# Refining a Two-Helix Contact Surface against a Pseudoalteromonas Isochorismatase

The surface at issue is a helical face with a loop at one end. Helices of the target supply Ser37, Met38, Leu41, Lys42, Leu44, Asn45, Arg48 and Phe56, and loops add Asp36, Asp53, Val54 and Ser55. It therefore offers a greasy strip of Met38, Leu41 and Phe56, edged by acidic residues and by the basic Arg48. The target is an isochorismatase from Pseudoalteromonas, and the sequence shown may be only one domain of it. The binder is a 77-residue minibinder that covers this surface with two of its helices.

Target sequence: MSKLNETEIKKQLSDLMPFHQGEIHDSDNLIALGLDSMSILKLLNQWRSRGADVSFSALVEEPTLAAWKNKLLS

Starting binder: SDEEEIKYIRLGFFLFPLFLYEMKAKLGYLLYANKGNPKAQRRIIKNFPKGLEPQMKEAIRLIVQTVRGELEFARRQ

Predicted structure:
């Protein structure tokens, strides 16, 4: 199973934000772009099943692509 | 501690009303995106409940899974 990477994270986010057009930038607030709470739970559980050690609170405290990449990628 | 575990259980009780609010918001967006087209709006209202039950079941599954995951995460701290 391949290690989680930025390209995969961006695709997962894009698939869950159908009303956002264009690239997701590092400083974008993902909740403001339309990522809803159930989508966050879905991603968290998927990432945890692949070994990510991250909490729900950590994701929502700083809901930017940059912050999430830092927490998910070594 | 018991207080930390209760915090994560309370997270579950928070997430379900949030899901319902987000479902309501999705319906509102769909109706707004079709303003000026009352035939399309009526179709949206008619069809929205058809998908609601499976979405509610999935939301409950995700919330339970998340609460369990938060408890497991906290135990490793």
């Amino acid at each position: 199973m391949s290690k989680l990477n930025e390209t995969e994270i961006k695709k997962q986010l894009s698939d869950l934000m159908p009303f956002h057009q264009g690239e997701i930038h590092d400083s974008d607030n993902l909740i403001a772009l339309g990522l809803d709470s159930m989508s966050i739970l879905k991603l968290l559980n998927q990432w945890r099943s692949r070994g990510a050690d991250v909490s729900f609170s950590a994701l929502v405290e700083e809901p930017t692509l940059a912050a999430w990449k830092n927490k998910l990628l070594s | 501690s018991d207080e930390e575990e209760i915090k994560y259980i309370r997270l579950g009780f928070f997430l379900f009303p949030l899901f319902l609010y987000e479902m309501k918001a999705k319906l509102g967006y769909l109706l707004y995106a079709n303003k000026g087209n009352p035939k399309a709006q009526r179709r949206i209202i008619k069809n929205f409940p058809k998908g609601l039950e499976p979405q509610m079941k999935e939301a409950i599954r995700l919330i339970v899974q998340t609460v369990r995951g938060e408890l497991e995460f906290a135990r490793r701290q």

All structures here are modelled, and whether a substitution strengthens, weakens or preserves binding is judged by computation, not by experiment.

In the starting model, helix 1 of the binder sets Leu11 against Phe56, Leu15 against Leu41, Leu18 against Ser37 and Phe19 against Met38, while Glu22 hydrogen-bonds to Ser37 and Lys26 pairs with Asp36. Helix 2 contributes Ala59, Leu62, Ile63, Gln65, Thr66, Glu70, Phe73 and Arg76. Each mutant below is built on the running best, which at first is the starting binder.

**Mutant 1.** The substitutions are tyrosine 29 to methionine and phenylalanine 73 to isoleucine. Binder Tyr29 packs against the target's own Phe19, and Phe73 lies against Asp53, Val54 and Ser55. The takeaway for this pair is that binding is predicted to hold about steady, so the running best stays. Met29 makes no lasting contact with the target, and Ile73 keeps only Asp53, while the backbone of Thr66 gains a hydrogen bond to Arg48. That gain may offset the lost packing.

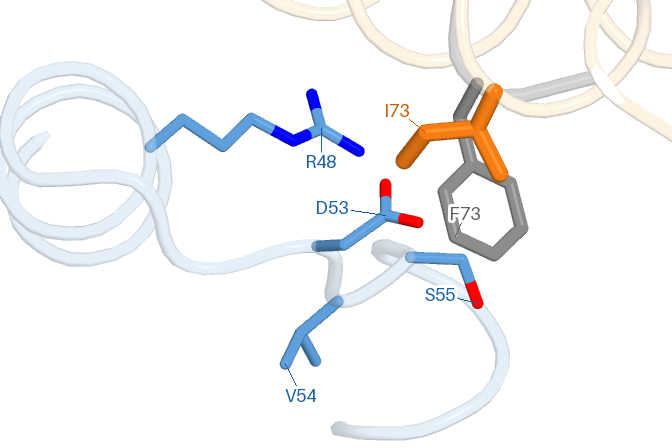
Phenylalanine 73 to isoleucine near target residues Arg48, Asp53, Val54 and Ser55, with the old side chain gray, the new one orange and the target's residues blue. Dashes in these pictures mark polar contacts in a single prediction; only those that persist from model to model count as bonds in the text.

**Mutant 2.** The substitutions are leucine 18 to tyrosine and glutamate 70 to leucine. Leu18 rests on Ser37. Glu70 forms a salt bridge with Arg48, packs against Ser55 and Phe56, and hydrogen-bonds to the backbone of Phe56. Following the two changes, the complex is predicted to be far less stable, and the running best is kept. The model gives no trustworthy placement, so no new contacts can be read. Leucine cannot replace the charge that faces Arg48, a likely part of the loss, though the pair does not separate the two effects.

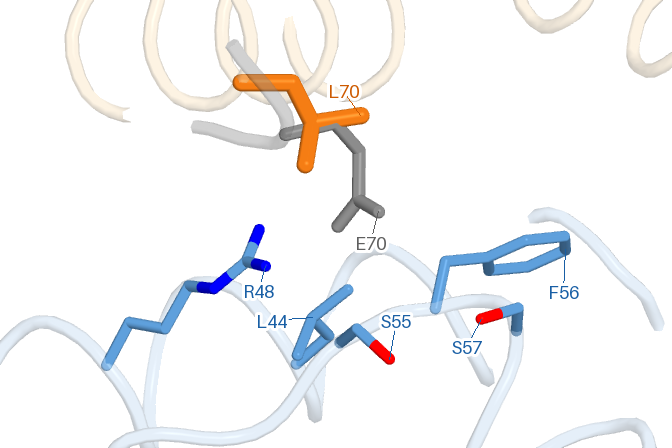
Glutamate 70 to leucine, laid onto the earlier design's pose, near target residues Arg48, Ser55 and Phe56.

**Mutant 3.** The substitutions are isoleucine 63 to leucine and phenylalanine 73 to leucine. Ile63 packs against Met38, and Phe73 covers Asp53, Val54 and Ser55. The predicted effect on binding is negative, and the running best is unchanged. Leu63 now only grazes Leu41, and Leu73 holds Asp53 and Ser55 but not Val54. The Thr66 backbone again bonds to Arg48, this time without rescuing the design. The lost Met38 contact is a plausible cause, but the two substitutions are not tested apart.

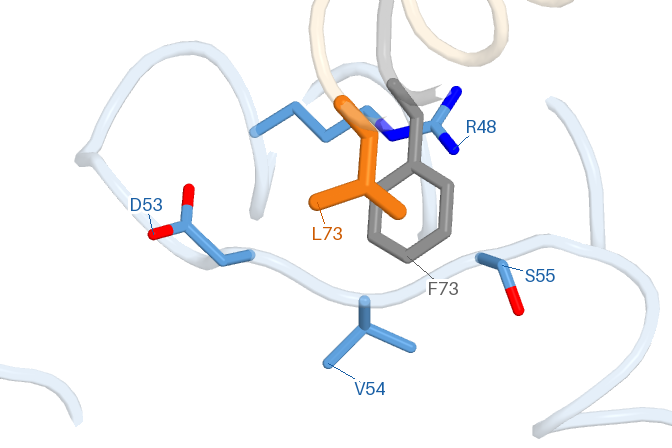
Phenylalanine 73 to leucine near target residues Arg48, Asp53, Val54 and Ser55.

**Mutant 4.** The substitutions are leucine 11 to glutamate, leucine 18 to isoleucine, isoleucine 63 to arginine and phenylalanine 73 to tyrosine. The old residues pack, in turn, on Phe56, on Ser37, on Met38, and on Asp53 with Val54 and Ser55. Against the target, this mutant's interface is likely far worse than that of the running best, which stays in place. The predicted complex is too uncertain to show what the new side chains touch. Two of the changes put charge where greasy side chains met Phe56 and Met38, which probably hurts, although no single change can be blamed.

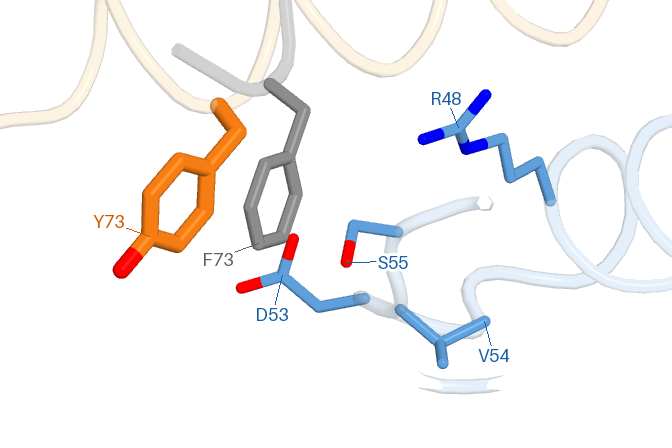
Phenylalanine 73 to tyrosine, laid onto the earlier design's pose, near target residues Arg48, Asp53, Val54 and Ser55.

**Mutant 5.** The substitutions are leucine 62 to tyrosine and arginine 76 to asparagine. Leu62 packs against Leu41 and Lys42, and Arg76 forms a salt bridge with Asp53. The takeaway for this pair is that binding is predicted to deteriorate sharply, so the running best carries on. No reliable arrangement of the complex emerges. Asparagine has no charge to offer Asp53, and tyrosine is bulkier than leucine; either could contribute.

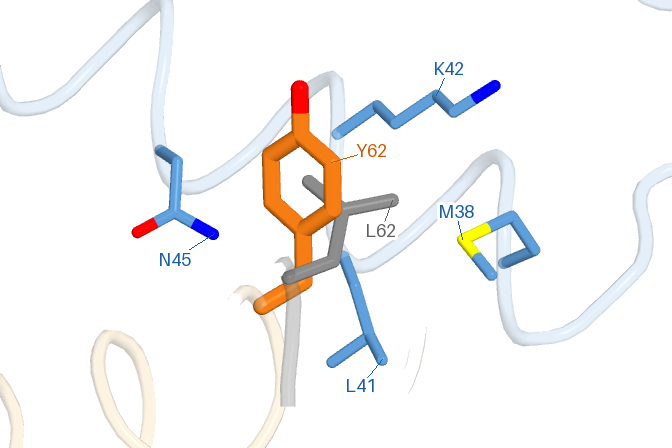
Leucine 62 to tyrosine near target residues Met38, Leu41, Lys42 and Asn45.

**Mutant 6.** The single substitution is glutamine 65 to threonine. Gln65 packs against Asn45. Following the change, the complex is predicted to be about equally stable, and the running best is retained. Thr65 still packs against Asn45, which suggests that a shorter polar side chain serves here as well as a longer one.

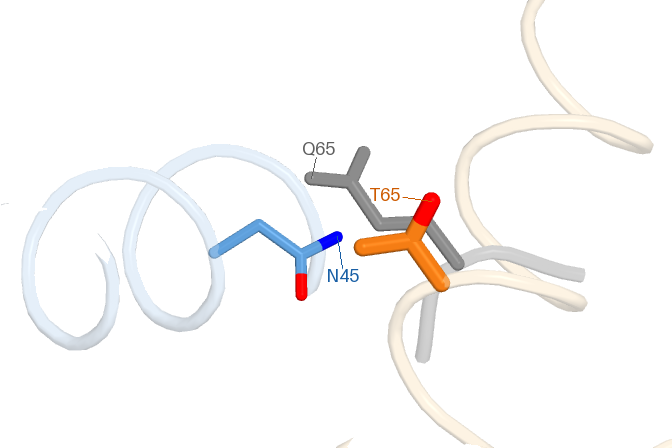
Glutamine 65 to threonine near target residue Asn45.

**Mutant 7.** The single substitution is glycine 69 to aspartate. Gly69 sits on helix 2 and makes only slight contact with Arg48. The predicted effect on binding is strongly negative, and the running best stands. The modelled pose cannot be trusted in detail. An acid near Arg48 might look attractive on charge alone, so the likelier problem is size: glycine has no side chain, and the interface may have no room for one.

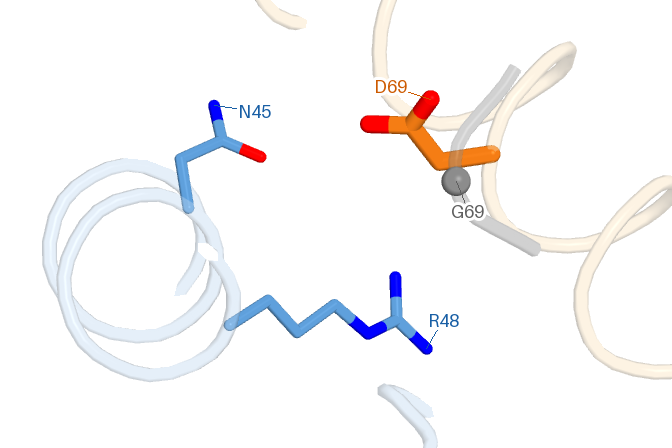
Glycine 69 to aspartate near target residues Asn45 and Arg48.

**Mutant 8.** The substitutions are leucine 15 to valine and phenylalanine 19 to tyrosine. Leu15 packs against Leu41, and Phe19 against Met38. Against the target, the new interface is likely worse than that of the running best, which is not replaced. The contacts of Val15 and Tyr19 cannot be read with confidence. Valine is smaller than leucine and may cover less of the greasy strip, but this pair alone cannot show which change matters.

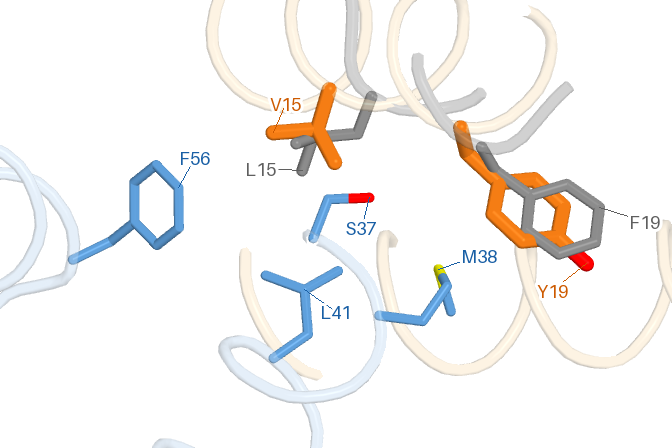
Leucine 15 to valine and phenylalanine 19 to tyrosine near target residues Ser37, Met38, Leu41 and Phe56.

**Mutant 9.** The substitutions are proline 49 to arginine and phenylalanine 73 to arginine. Pro49 has no lasting contact with the target, while Phe73 packs against Asp53, Val54 and Ser55. The takeaway for this pair is that binding is predicted to improve, and the mutant becomes the running best. Arg49 still touches nothing steadily. Arg73 keeps Val54 and Ser55 and adds a salt bridge with Asp53, although it also lies close to the like-charged Arg48. The new charge pairing is a reasonable explanation, but the share owed to Arg49 is unknown.

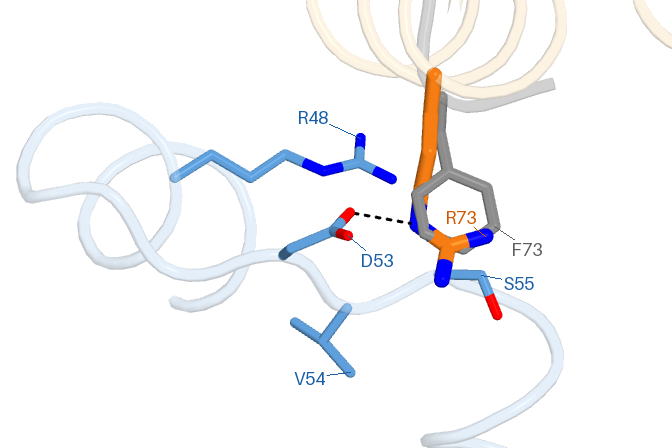
Phenylalanine 73 to arginine near target residues Arg48, Asp53, Val54 and Ser55.

**Mutant 10.** The substitutions are glutamine 65 to tyrosine and arginine 73 to glutamine. Gln65 packs against Asn45; Arg73 pairs with Asp53 and packs against Val54 and Ser55. Following these changes, the complex is predicted to be less stable, and the running best holds. Tyr65 still meets Asn45. Gln73 hydrogen-bonds to Arg48 and Asp53, but the salt bridge between Arg76 and Asp53 disappears as well. Losing charge pairing around Asp53 probably costs more than the new hydrogen bonds return.

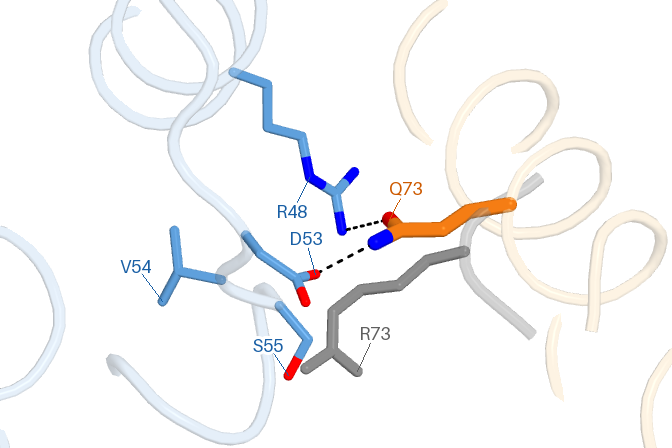
Arginine 73 to glutamine near target residues Arg48, Asp53, Val54 and Ser55.

**Mutant 11.** The single substitution is leucine 15 to valine, now tested alone. In the running best, Leu15 packs against both Leu41 and Phe56. The predicted effect on binding is negative, and the running best remains. Val15 keeps Phe56 but loses Leu41, and Glu70 no longer packs against Phe56. The smaller side chain probably leaves part of the greasy strip uncovered.

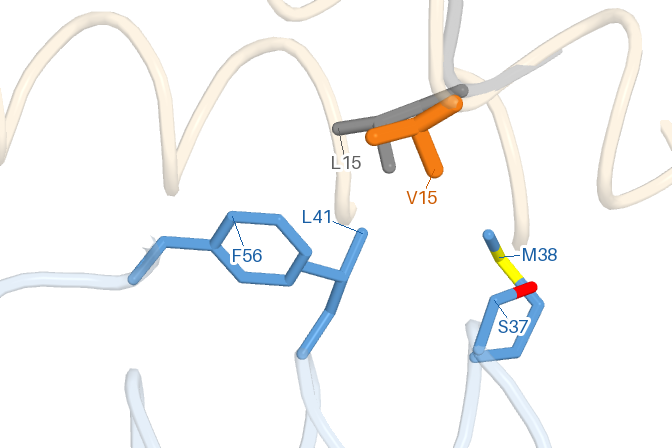
Leucine 15 to valine near target residues Ser37, Met38, Leu41 and Phe56.

**Mutant 12.** The single substitution is isoleucine 9 to arginine. Ile9, on helix 1, has no steady contact with the target. Against the target, the mutant's interface is likely better than that of the running best, so it takes over that role. Arg9 does not touch the target steadily either; the one recorded gain is that Lys26 now packs against Asp36 besides pairing with it. The contacts do not really explain the improvement.

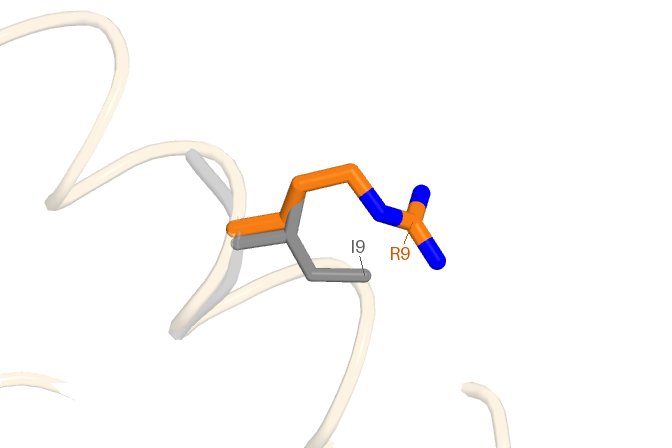
Isoleucine 9 to arginine, with no target residue close enough to be drawn.

**Mutant 13.** The single substitution is lysine 50 to glutamate. Lys50 has no steady contact with the target. The takeaway is that binding is predicted to hold about steady, and the running best is kept. Glu50 is equally detached, so even a reversal of charge seems to matter little here.

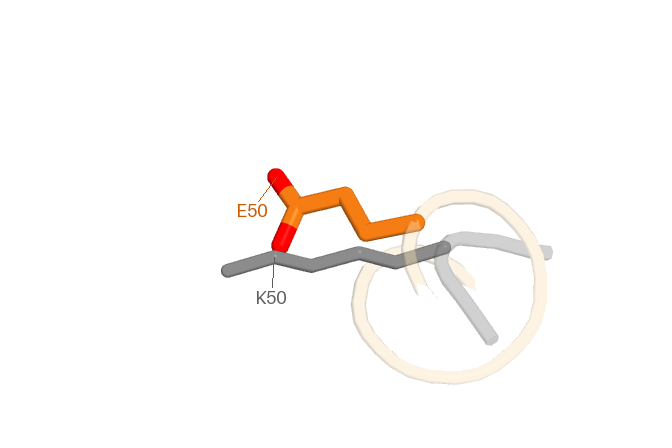
Lysine 50 to glutamate, with no target residue close enough to be drawn.

**Mutant 14.** The substitutions are phenylalanine 19 to tyrosine, lysine 26 to serine, leucine 62 to asparagine and arginine 73 to glutamate. Phe19 packs against Met38, Lys26 pairs with Asp36, Leu62 covers Met38, Leu41 and Lys42, and Arg73 pairs with Asp53. Following the four changes, the complex is predicted to be far less stable, and the running best survives. The model settles on no dependable pose. Two positive partners of target acids are gone, and Glu73 would bring like charge to Asp53, a likely but unisolated cause.

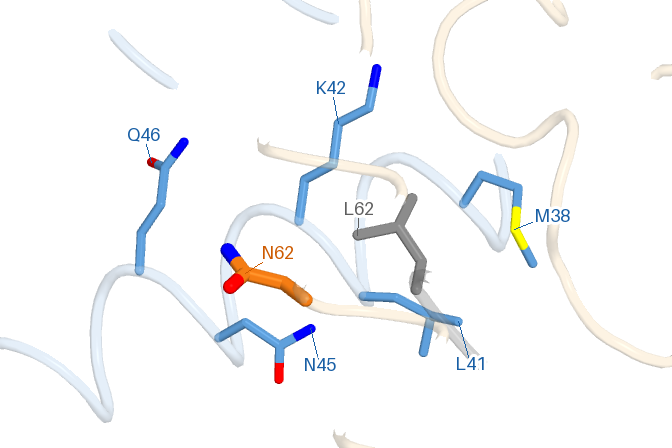
Leucine 62 to asparagine, laid onto the earlier design's pose, near target residues Met38, Leu41, Lys42 and Asn45.

**Mutant 15.** The substitutions are phenylalanine 19 to arginine, leucine 62 to methionine, glutamine 65 to glutamate and arginine 76 to leucine. Phe19 packs against Met38, Leu62 against Met38, Leu41 and Lys42, and Gln65 against Asn45; Arg76 has only a light touch on Asp53 in this running best. The predicted effect on binding is strongly negative, and the running best is not displaced. The new contacts remain unresolved. A charged Arg19 suits greasy Met38 poorly, which may contribute, but the four effects cannot be separated.

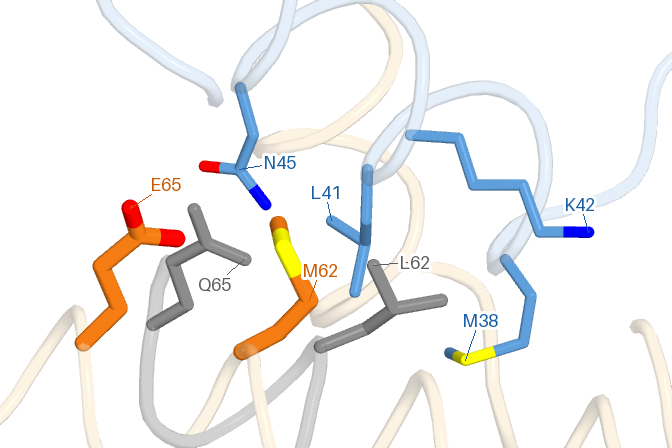
Leucine 62 to methionine and glutamine 65 to glutamate, laid onto the earlier design's pose, near target residues Met38, Leu41, Lys42 and Asn45.

**Mutant 16.** The substitutions are alanine 59 to glutamine and arginine 73 to phenylalanine. Ala59 packs against Met38, and Arg73 pairs with Asp53 while packing against Val54 and Ser55. Against the target, the interface is likely far worse than that of the running best, which is carried forward. No pose is firm enough to interpret. Phe73 gives up the charge that meets Asp53, and Gln59 places a larger, polar group by Met38; both may count.

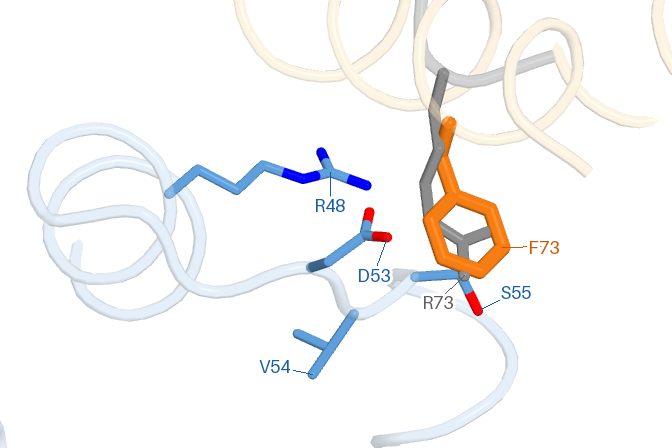
Arginine 73 to phenylalanine near target residues Arg48, Asp53, Val54 and Ser55.

**Mutant 17.** The substitutions are proline 17 to alanine, phenylalanine 19 to tyrosine, tyrosine 21 to lysine and threonine 66 to alanine. Pro17 and Tyr21 have no steady target contact. Phe19 packs against Met38, and Thr66 packs against Leu41 and hydrogen-bonds to Asn45. The takeaway for this set is that binding is predicted to improve, and the mutant becomes the running best. Tyr19 stays on Met38, and Ala66 stays on Leu41 while its backbone bonds to Asn45 and Arg48. The Leu62 backbone also bonds to Asn45, though Leu62 leaves Leu41 and Leu11 leaves Phe56. The added backbone bonds may outweigh those losses, but the credit cannot be divided among the four.

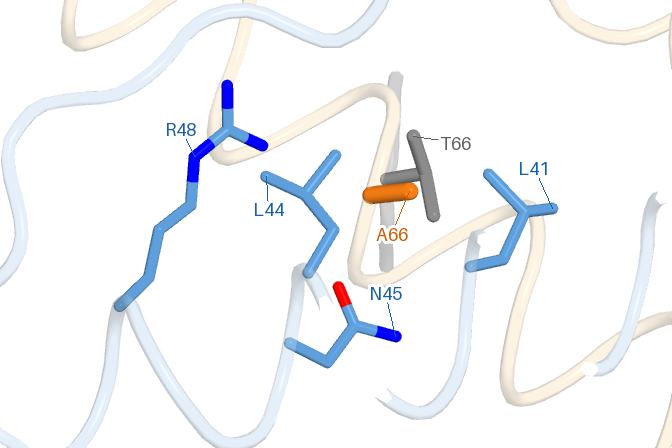
Threonine 66 to alanine near target residues Leu41, Leu44, Asn45 and Arg48.

**Mutant 18.** The single substitution is glutamate 70 to lysine. Glu70 pairs with Arg48, packs against Ser55 and Phe56, and hydrogen-bonds to the backbone of Phe56. Following the change, the complex is predicted to be far less stable, and the running best stays. Its pose is not reliable. Lysine would set positive charge against Arg48, replacing attraction with repulsion, which is the probable reason.

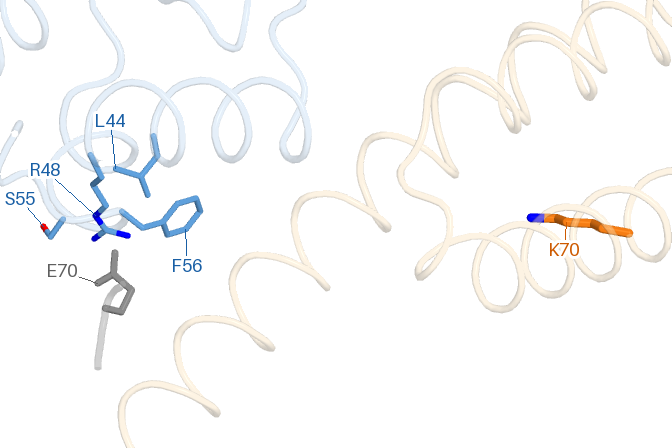
Glutamate 70 to lysine, laid onto the earlier design's pose, near target residues Leu44, Arg48, Ser55 and Phe56.

**Mutant 19.** The substitutions are glutamate 4 to leucine and lysine 50 to glutamate. Neither old residue contacts the target steadily. The predicted effect on binding is roughly neutral, and the running best is unchanged. Leu4 and Glu50 also stay clear of the target, which fits the lack of response.

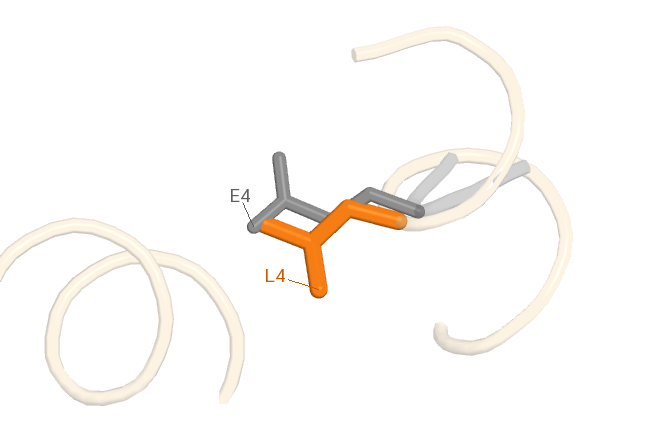
Glutamate 4 to leucine, with no target residue close enough to be drawn.

The overall best is therefore mutant 17, which also carries the changes from mutants 9 and 12. Its interface is modelled with confidence, and it is predicted to bind far better than the starting binder.

Final binder: SDEEEIKYRRLGFFLFALYLKEMKAKLGYLLYANKGNPKAQRRIIKNFRKGLEPQMKEAIRLIVQAVRGELERARRQ

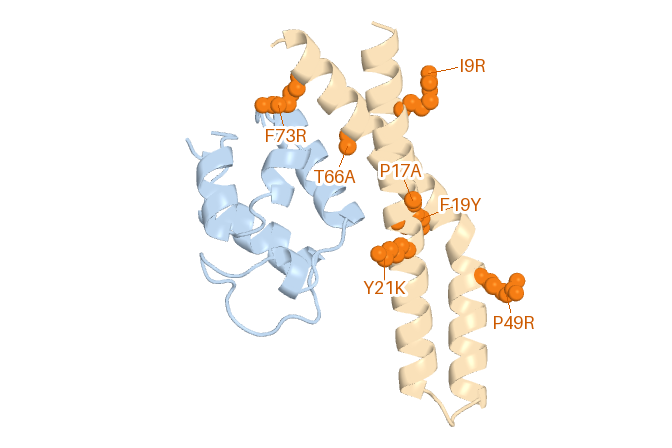
The whole final complex, with the target pale blue, the binder pale orange and the side chains that differ from the start shown as orange spheres.

**What this target wants from a binder**

The predictions favor a greasy centre with well-placed charges around it. Leu15 should stay leucine, since valine is predicted to be worse even when tested alone. Position 19 needs an aromatic side chain over Met38: phenylalanine and tyrosine both appear in favored designs, whereas arginine appears only in a failing group. Leu18, Leu62 and Ile63 also look best left as they are, but their replacements were always tested alongside other changes, so that advice is tentative.

Opposite Arg48, the binder needs an acid. Glu70 is the clearest case, because lysine alone is predicted to be severely damaging. Around Asp53, positive charge is favored: Arg73 arrives with a predicted gain, and designs that remove it fare worse, though never as a lone change. Arg76 and Lys26 play similar roles toward Asp53 and Asp36, on equally indirect evidence.

Small residues matter where the helices lie close. Gly69 should remain glycine, Ala59 probably alanine, and position 66 accepts alanine, whose backbone can still bond to the target. Position 65 tolerates glutamine or threonine. Away from the contact surface, position 50 seems indifferent to charge, yet arginine at position 9 is predicted to help for reasons the contacts leave open. Above all, the predictions advise against like charge facing Arg48 and against side chains added at Gly69; charge set against the greasy strip is also best avoided, though it was tested only in combination.